# Mutating a minibinder against a rhodanese-like protein

The target is a rhodanese-like domain-containing protein from Dasania marina.

Target sequence: MKYPHVVSSVTPVQAKTLINSHDYSYLDVRTREEFSEGNVGGSVNIPLYFSIAIEEQLNNDFIADVAGVFERDSLIVVACKSGARSLAACELMLNAGFSGVVNMRGGFFGLRCDKTGAVIDKGWLDYYL

Starting binder: MNPKLKKFLKENMKGDLLPDETIELFETYLKDHGLSADEFVELAEKDFKEGKKIFRKFWKIYI

Predicted structure:
Amino acid sequence: MKYPHVVSSVTPVQAKTLINSHDYSYLDVRTREEFSEGNVGGSVNIPLYFSIAIEEQLNNDFIADVAGVFERDSLIVVACKSGARSLAACELMLNAGFSGVVNMRGGFFGLRCDKTGAVIDKGWLDYYL
Amino acid sequence: MNPKLKKFLKENMKGDLLPDETIELFETYLKDHGLSADEFVELAEKDFKEGKKIFRKFWKIYI
Repeated sequence: MKYPHVVSSVTPVQAKTLINSHDYSYLDVRTREEFSEGNVGGSVNIPLYFSIAIEEQLNNDFIADVAGVFERDSLIVVACKSGARSLAACELMLNAGFSGVVNMRGGFFGLRCDKTGAVIDKGWLDYYL
Repeated sequence: MNPKLKKFLKENMKGDLLPDETIELFETYLKDHGLSADEFVELAEKDFKEGKKIFRKFWKIYI
């Protein structure tokens, strides 16, 4: 029996401070297509899913791909569109021994209620576009 | 969080790739669309294809 790791989360403002002042890298776990349409400059793209339209297209090599770019003690802000995929990515990475990961709440675009449009979490673009 | 919903989703949808926060978001989505967590589980146990359709719609919007 194991228990799940607790993922630390940060706002985009906190993430920018970590990247600019504390040697954190930005890991974008969105699809290649999403990344190509707009991204944070200097970020690394390693998709957690190859397609967000088909839930069964998980990147089964995700941890191997991360390990090909980062050391286990690397300091990494993990982000996706809205914060949900990146939270799952952080859990996988922590379980694989990547000890310096944090999730960015709101991701690149933010999280909004589909019924009302109300902002649940502001995204990177809400602060830095 | 509804433990019945969590159990159902873990066993039938995404397994270990569903953090609790994502399940809570789905529960909120269901409520916003007129379904309690218990109603969803009951619906999906009777008609898995419809339950999967609802979950995949949530996934495409929020994930």

All structures and outcomes here are computed predictions, not experimental measurements.

## Y62->G

Is Y62->G predicted to make the binder weaker? Yes, much weaker. Y62, in the binder's fourth helix, rests against target L111, C113 and D114, hydrogen-bonds to D114, and makes a backbone hydrogen bond to S82. Glycine removes the ring and hydroxyl, probably explaining why the complex can no longer be modelled reliably.

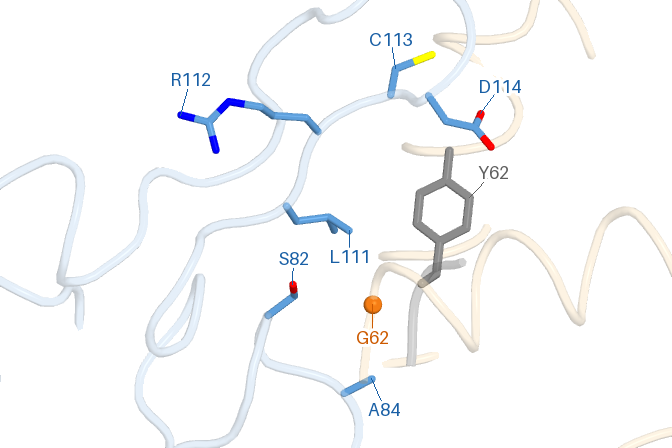
Y62->G near target S82, L111, C113 and D114, with the old side chain gray, the new one orange and target residues blue. In every panel, a dashed line is a polar contact in that particular model; only those that persist from model to model count as bonds in the text.

## H33->R

Is H33->R likely to strengthen binding? No, it is predicted to weaken it. H33, in helix 2, hydrogen-bonds to target D114 and touches K115. Arginine could pair with the aspartate, but its length and charge may sit badly beside the lysine. Its placement is uncertain.

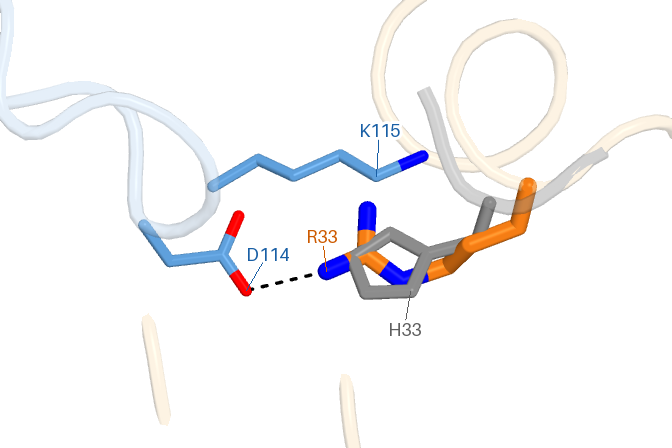
H33->R beside target D114 and K115.

## E21->I + I63->V

Would ordering E21->I + I63->V give me a better binder? No, a worse one is predicted, with no dependable pose. E21, in helix 2, touches target L87 and forms a salt bridge with R105, which isoleucine cannot do. The terminal I63 lies against target A84 and R85. The lost charge is a plausible cause, though neither mutation is isolated.

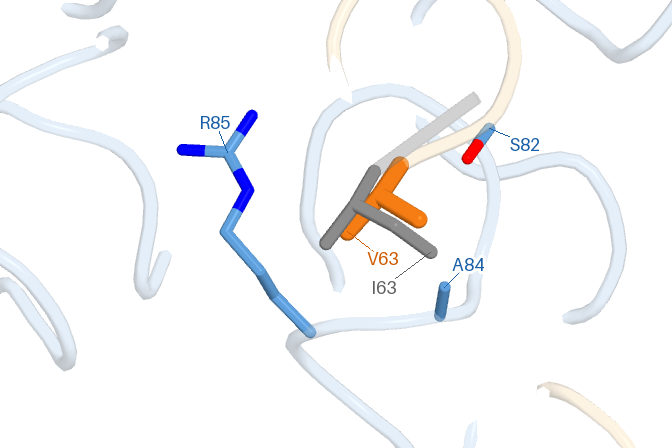
I63->V near target S82, A84 and R85.

## K14->R + R56->E

Which direction does predicted binding move with K14->R + R56->E? It stays about flat. The binder's loop residue 14 goes from grazing target Y49 to resting on it, and residue 56, in helix 4, trades a faint touch on target A53 for contact with I54. Binder I61 loses its backbone hydrogen bond to K81, perhaps offsetting those gains.

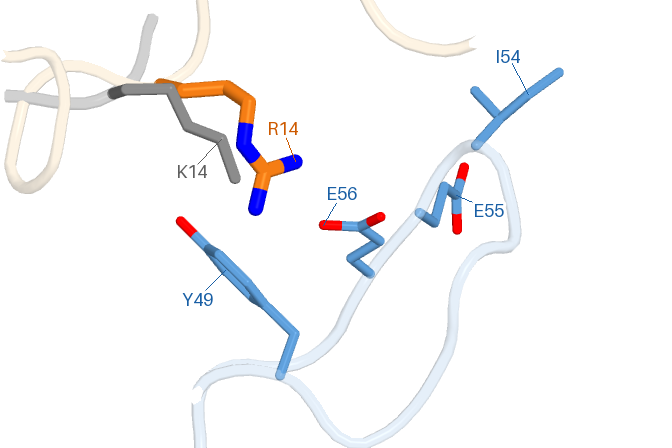
K14->R near target Y49, I54, E55 and E56.

## Y62->N

Does Y62->N weaken the binder in the model? Yes, greatly, leaving no trustworthy pose. Asparagine can hydrogen-bond, but it is short and lacks a ring to cover target L111 and C113. Together with the glycine result, this suggests that tyrosine's size and reach matter.

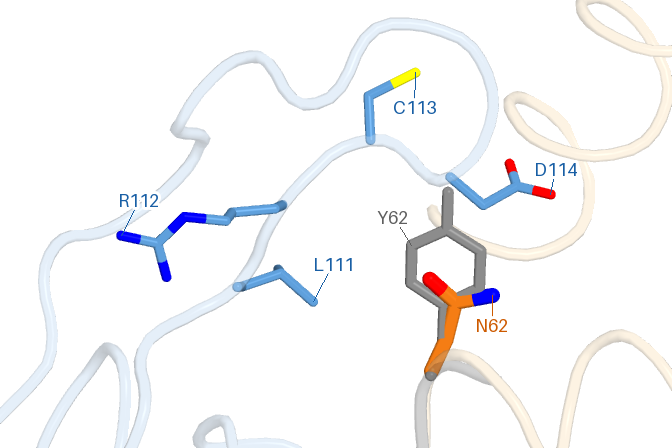
Y62->N overlaid on the parent's pose, near target L111, C113 and D114.

## I61->E

Is I61->E likely to improve binding? No, it is predicted to be roughly neutral. I61, in helix 4, touches target D114 and makes a backbone hydrogen bond to K81. Glutamate keeps only the D114 contact and brings like charges together, a surprisingly harmless arrangement that the contacts do not explain.

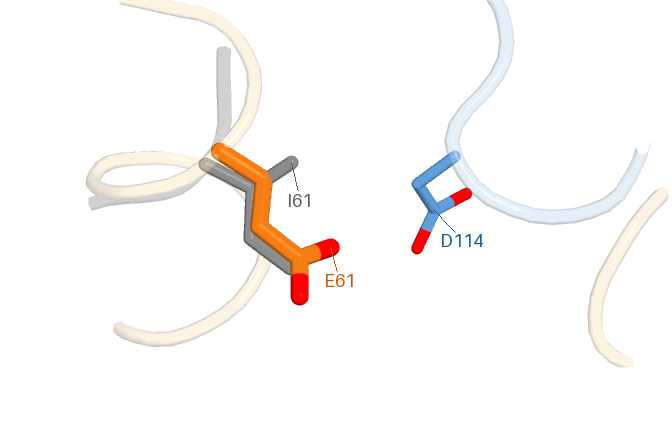
I61->E beside target D114.

## K60->E + I63->V

Would I get a better binder by ordering K60->E + I63->V? Yes, according to the prediction. K60, in helix 4, only brushes target I52 and K81, whereas E60 makes a backbone hydrogen bond to K81. A negative charge may also suit that lysine's surroundings. V63 preserves isoleucine's contacts with target A84 and R85, including the backbone bond to R85. Neither is tested alone, and both enter the parent sequence.

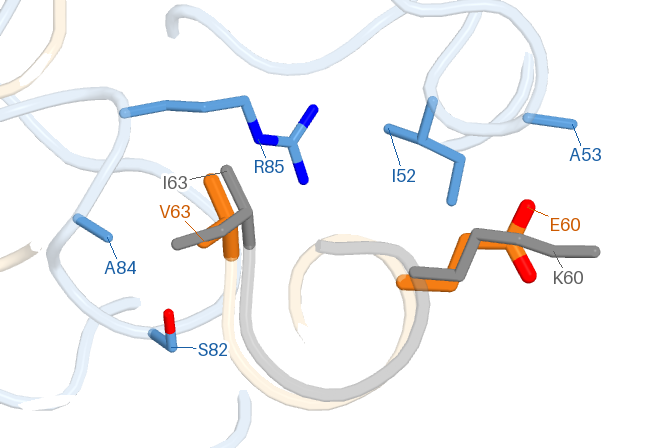
K60->E + I63->V near target I52, A53, S82, A84 and R85.

## D16->Y

Which way does computed binding move with D16->Y? Sharply upward. The binder's loop residue D16 has no lasting target contact, while tyrosine lies against target E56. Neighbouring binder L17, already touching target L58 and L92, gains L48, A88 and a backbone hydrogen bond to Y49. Replacing a negative charge near an acidic stretch of target may let the whole loop settle. Y16 joins the parent sequence.

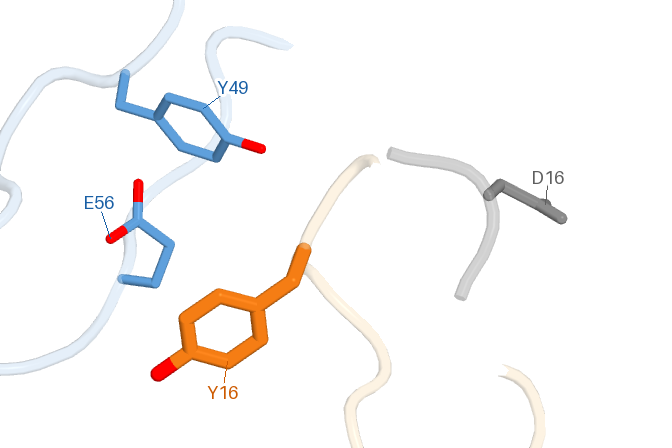
D16->Y near target Y49 and E56, with the old binder overlaid on the new pose.

## W59->F

Is W59->F expected to weaken the binder? No, predicted binding is essentially unchanged. W59, in helix 4, rests on target Y49. Phenylalanine keeps that contact and adds I52 and E56, so either aromatic ring seems to serve. The parent sequence keeps tryptophan.

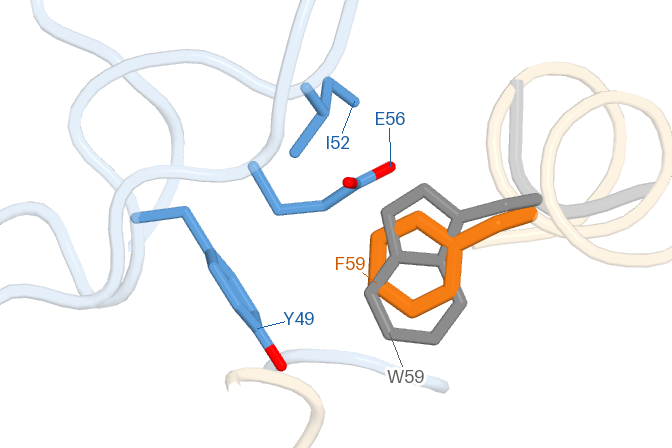
W59->F near target Y49, I52 and E56.

## P3->L + K31->E + D32->N + W59->F

Is P3->L + K31->E + D32->N + W59->F likely to strengthen binding? Yes, the model favors it. Binder positions 3 (helix 1) and 31 (helix 2) make no steady target contact before or after, and 32 still only skims target C113 and K115. F59 touches target Y49 and I52, while binder I61 loses contact with D114.

Since W59->F alone is neutral, the gain probably involves the other mutations. D32->N removes a charge that sits near target D114 in the starting design, but the contacts offer no clear explanation. All four enter the parent sequence.

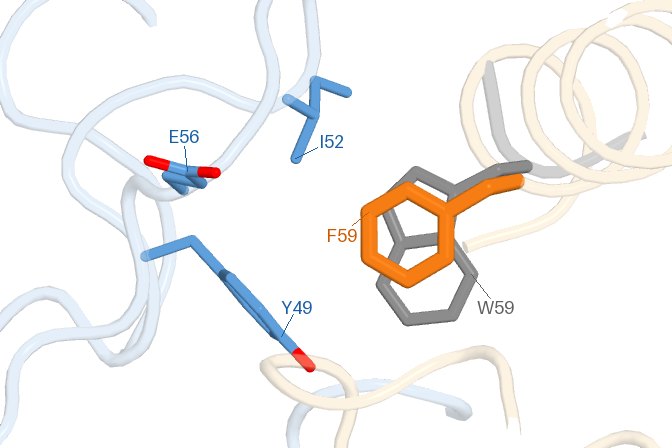
W59->F, one of this candidate's mutations, near target Y49, I52 and E56.

## Y16->M + Y29->R

Would ordering Y16->M + Y29->R get me a better binder? No, a far worse one is predicted, with uncertain placement. In the current parent, Y16 only grazes target Y49 and E55, while Y29, in helix 2, leans on target D114. Both rings give way to flexible chains, and either loss could be responsible.

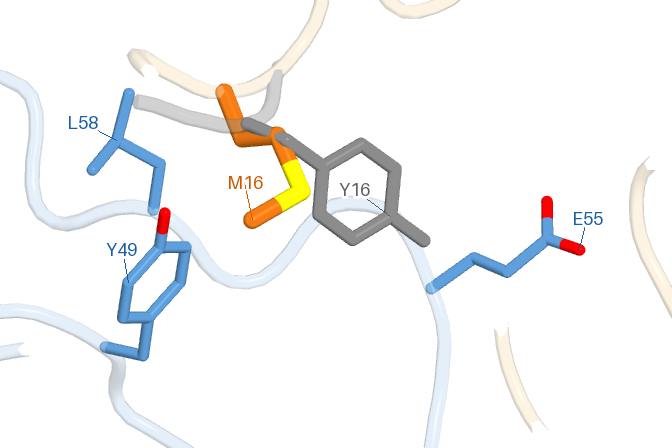
Y16->M overlaid on the parent's pose, near target Y49, E55 and L58.

## L17->W + T22->M + F59->T + I61->E

Where does predicted binding go with L17->W + T22->M + F59->T + I61->E? Steeply downward, and no reliable pose emerges. Tryptophan may be too bulky for L17's place among target L48, L58, A88 and L92, while threonine removes the ring against target Y49. T22, in helix 2, only brushes target A84, and I61->E is neutral on an earlier parent. The blame cannot be apportioned.

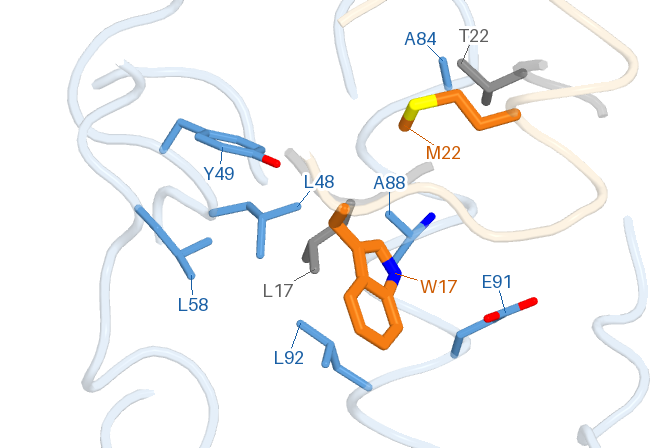
L17->W + T22->M near target L48, Y49, L58, A84, A88 and L92.

## G15->I + Y29->K

Does G15->I + Y29->K make the modelled binder weaker? Yes, much weaker, with no convincing pose. G15 lies at the edge of target Y49 and L58, and a branched side chain may restrict its loop. Lysine, like arginine earlier, removes Y29's ring from target D114. Neither candidate isolates position 29, but neither suggests that a positive charge helps.

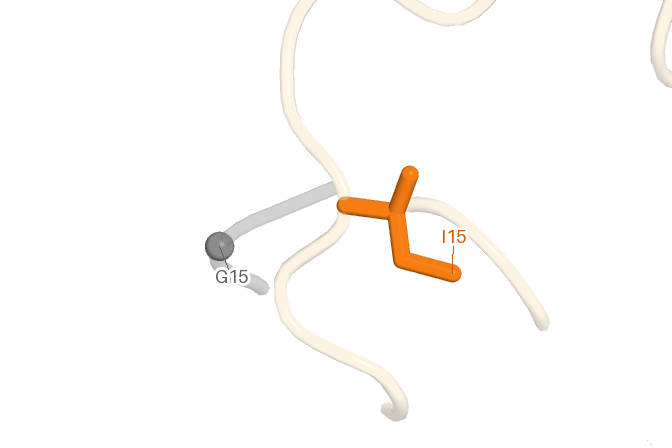
G15->I overlaid on the parent's pose, with no target residue close enough to draw.

## Y16->F + E60->D

Is Y16->F + E60->D likely to tighten binding? No, it is predicted to weaken it greatly. F16 lacks the hydroxyl but touches target E56. The shorter D60 keeps the backbone bond to target K81 and loses the contact E60 makes with A53 in this parent. Binder I61 regains target D114. These modest shifts do not account for so large a drop.

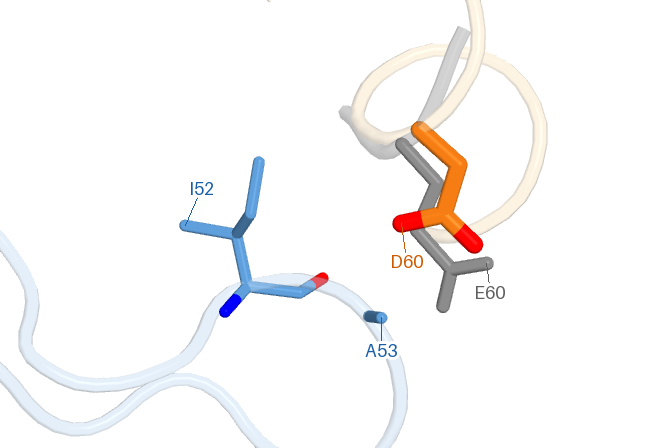
E60->D near target I52 and A53.

## K52->N + V63->D

Would K52->N + V63->D be a better binder to order? No, it is predicted to be far worse, and its pose is unresolved. Binder K52, in helix 4, forms a salt bridge with target E55, which asparagine cannot replace. Aspartate puts a charge where V63 offers a nonpolar surface to target A84 and R85. Either could hurt.

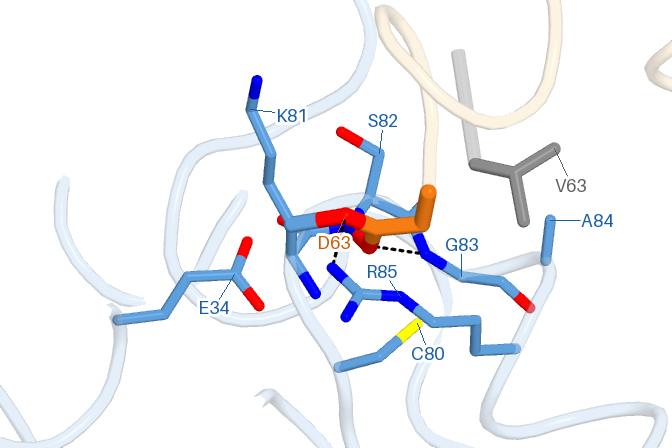
V63->D near target K81, S82, A84 and R85.

## T22->M + F59->D

Which direction does modelled binding take with T22->M + F59->D? Far downward, without a credible pose. Aspartate is a poor chemical match for target Y49 and I52, where F59 sits. Methionine may also crowd target A84. Both candidates lacking an aromatic residue at 59 carry T22->M, so the two effects remain entangled.

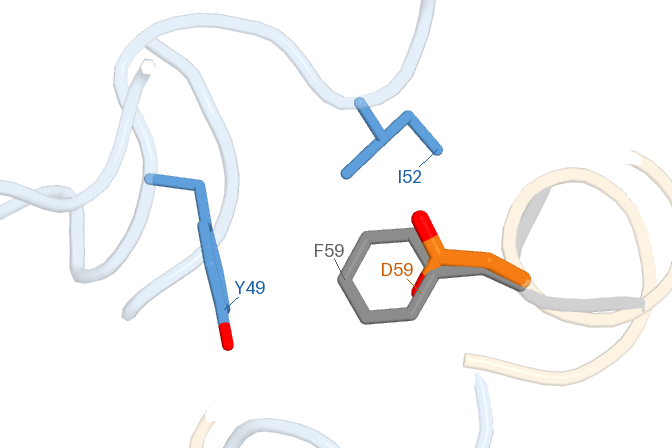
F59->D overlaid on the parent's pose, near target Y49 and I52.

## P19->A + E60->R

Is P19->A + E60->R predicted to weaken the binder? Yes, it is. The binder's loop residue P19 lies across target L87, A88 and E91, but alanine reaches only L87. R60 keeps the backbone bond to target K81 and loses A53.

Elsewhere, binder L17 loses target L48, binder Y16 gains a hydrogen bond to target E56, and binder R56 moves its hydrogen bond from the target's I52 backbone to I54. The lost packing may outweigh the new bond.

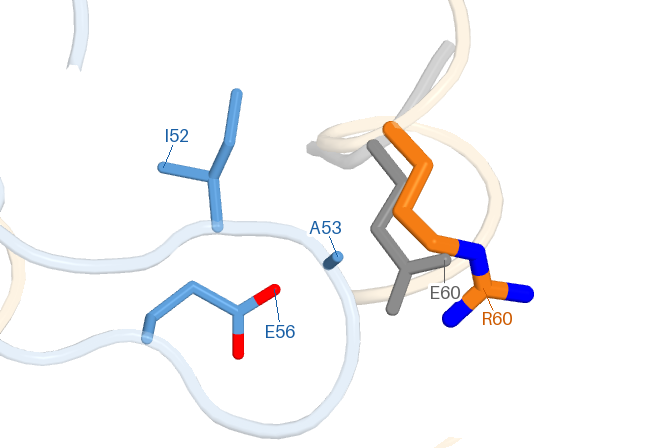
E60->R near target I52, A53 and E56.

## E21->S + K52->Q

Is E21->S + K52->Q likely to strengthen binding? No, a large loss is predicted. S21 gives up the salt bridge to target R105 and hardly reaches L87, while Q52 loses target E55. Binder R56 also loses its bond to target I52, though V63 gains a backbone bond to S82. The missing salt bridges are the likeliest explanation, with their shares unknown.

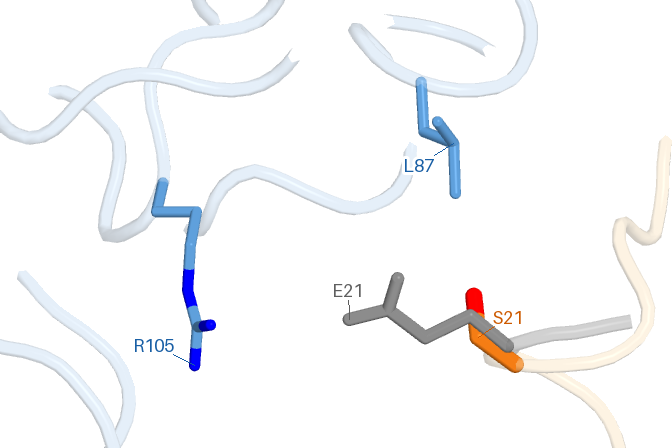
E21->S near target L87 and R105.

## E60->G + Y62->P

Would ordering E60->G + Y62->P give me a better binder? No, the prediction is a much worse one, in a shifted pose. G60's backbone now bonds to target R85 instead of K81, and P62 touches target E34 in place of tyrosine's whole network. Binder P19, E21 and Y29 lose target L87, R105 and D114 respectively, despite new helix 2 contacts with L111, C113 and I120. Glycine and proline both tend to disrupt helices, which may contribute.

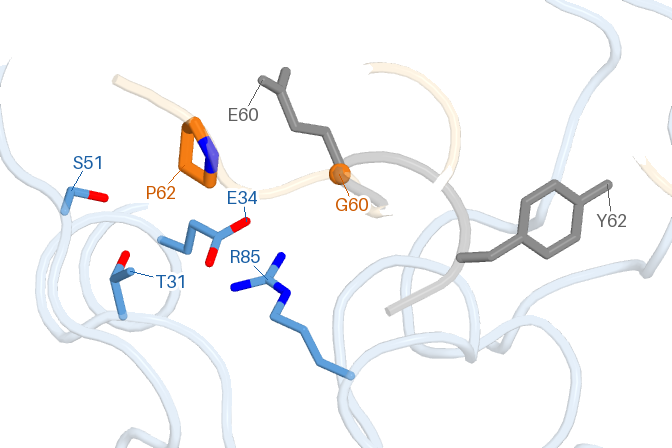
E60->G + Y62->P near target T31, E34, S51 and R85, with the old binder overlaid on the new pose.

## What this target wants from a binder

The best design carries P3->L + D16->Y + K31->E + D32->N + W59->F + K60->E + I63->V. It has a confidently modelled interface and is predicted to bind far better than the starting binder.

Final sequence: MNLKLKKFLKENMKGYLLPDETIELFETYLENHGLSADEFVELAEKDFKEGKKIFRKFFEIYV

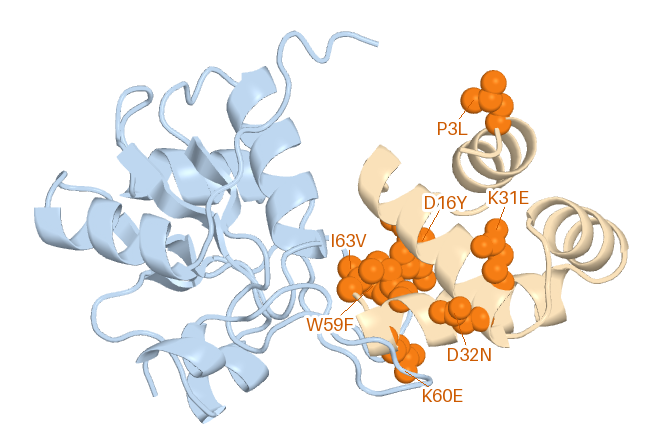
The final complex, with the target pale blue, the binder pale orange and side chains that differ from the start shown as orange spheres.

The predictions favor tyrosine at binder position 62, covering target L111 and C113 and hydrogen-bonding to D114, with L25, Y29 and H33 meeting the same target loop. They also favor Y16 over aspartate, beside a leucine at 17 that fits the hydrophobic patch of target L48, L58, A88 and L92.

Evidence from combined mutations is less direct. It favors proline at binder position 19, an aromatic ring at 59 against target Y49, and a branched nonpolar residue at 63 against A84 and R85. It also favors binder E21 opposite target R105, binder K52 opposite target E55, and glutamate at 60, whose backbone joins that of I61 in bonding to target K81.

The predictions argue against shrinking Y62 or putting arginine at 33 and, more tentatively, against removing the salt bridges, enlarging L17 or charging positions 29, 59 and 63. Extra contacts alone do not guarantee better predicted binding.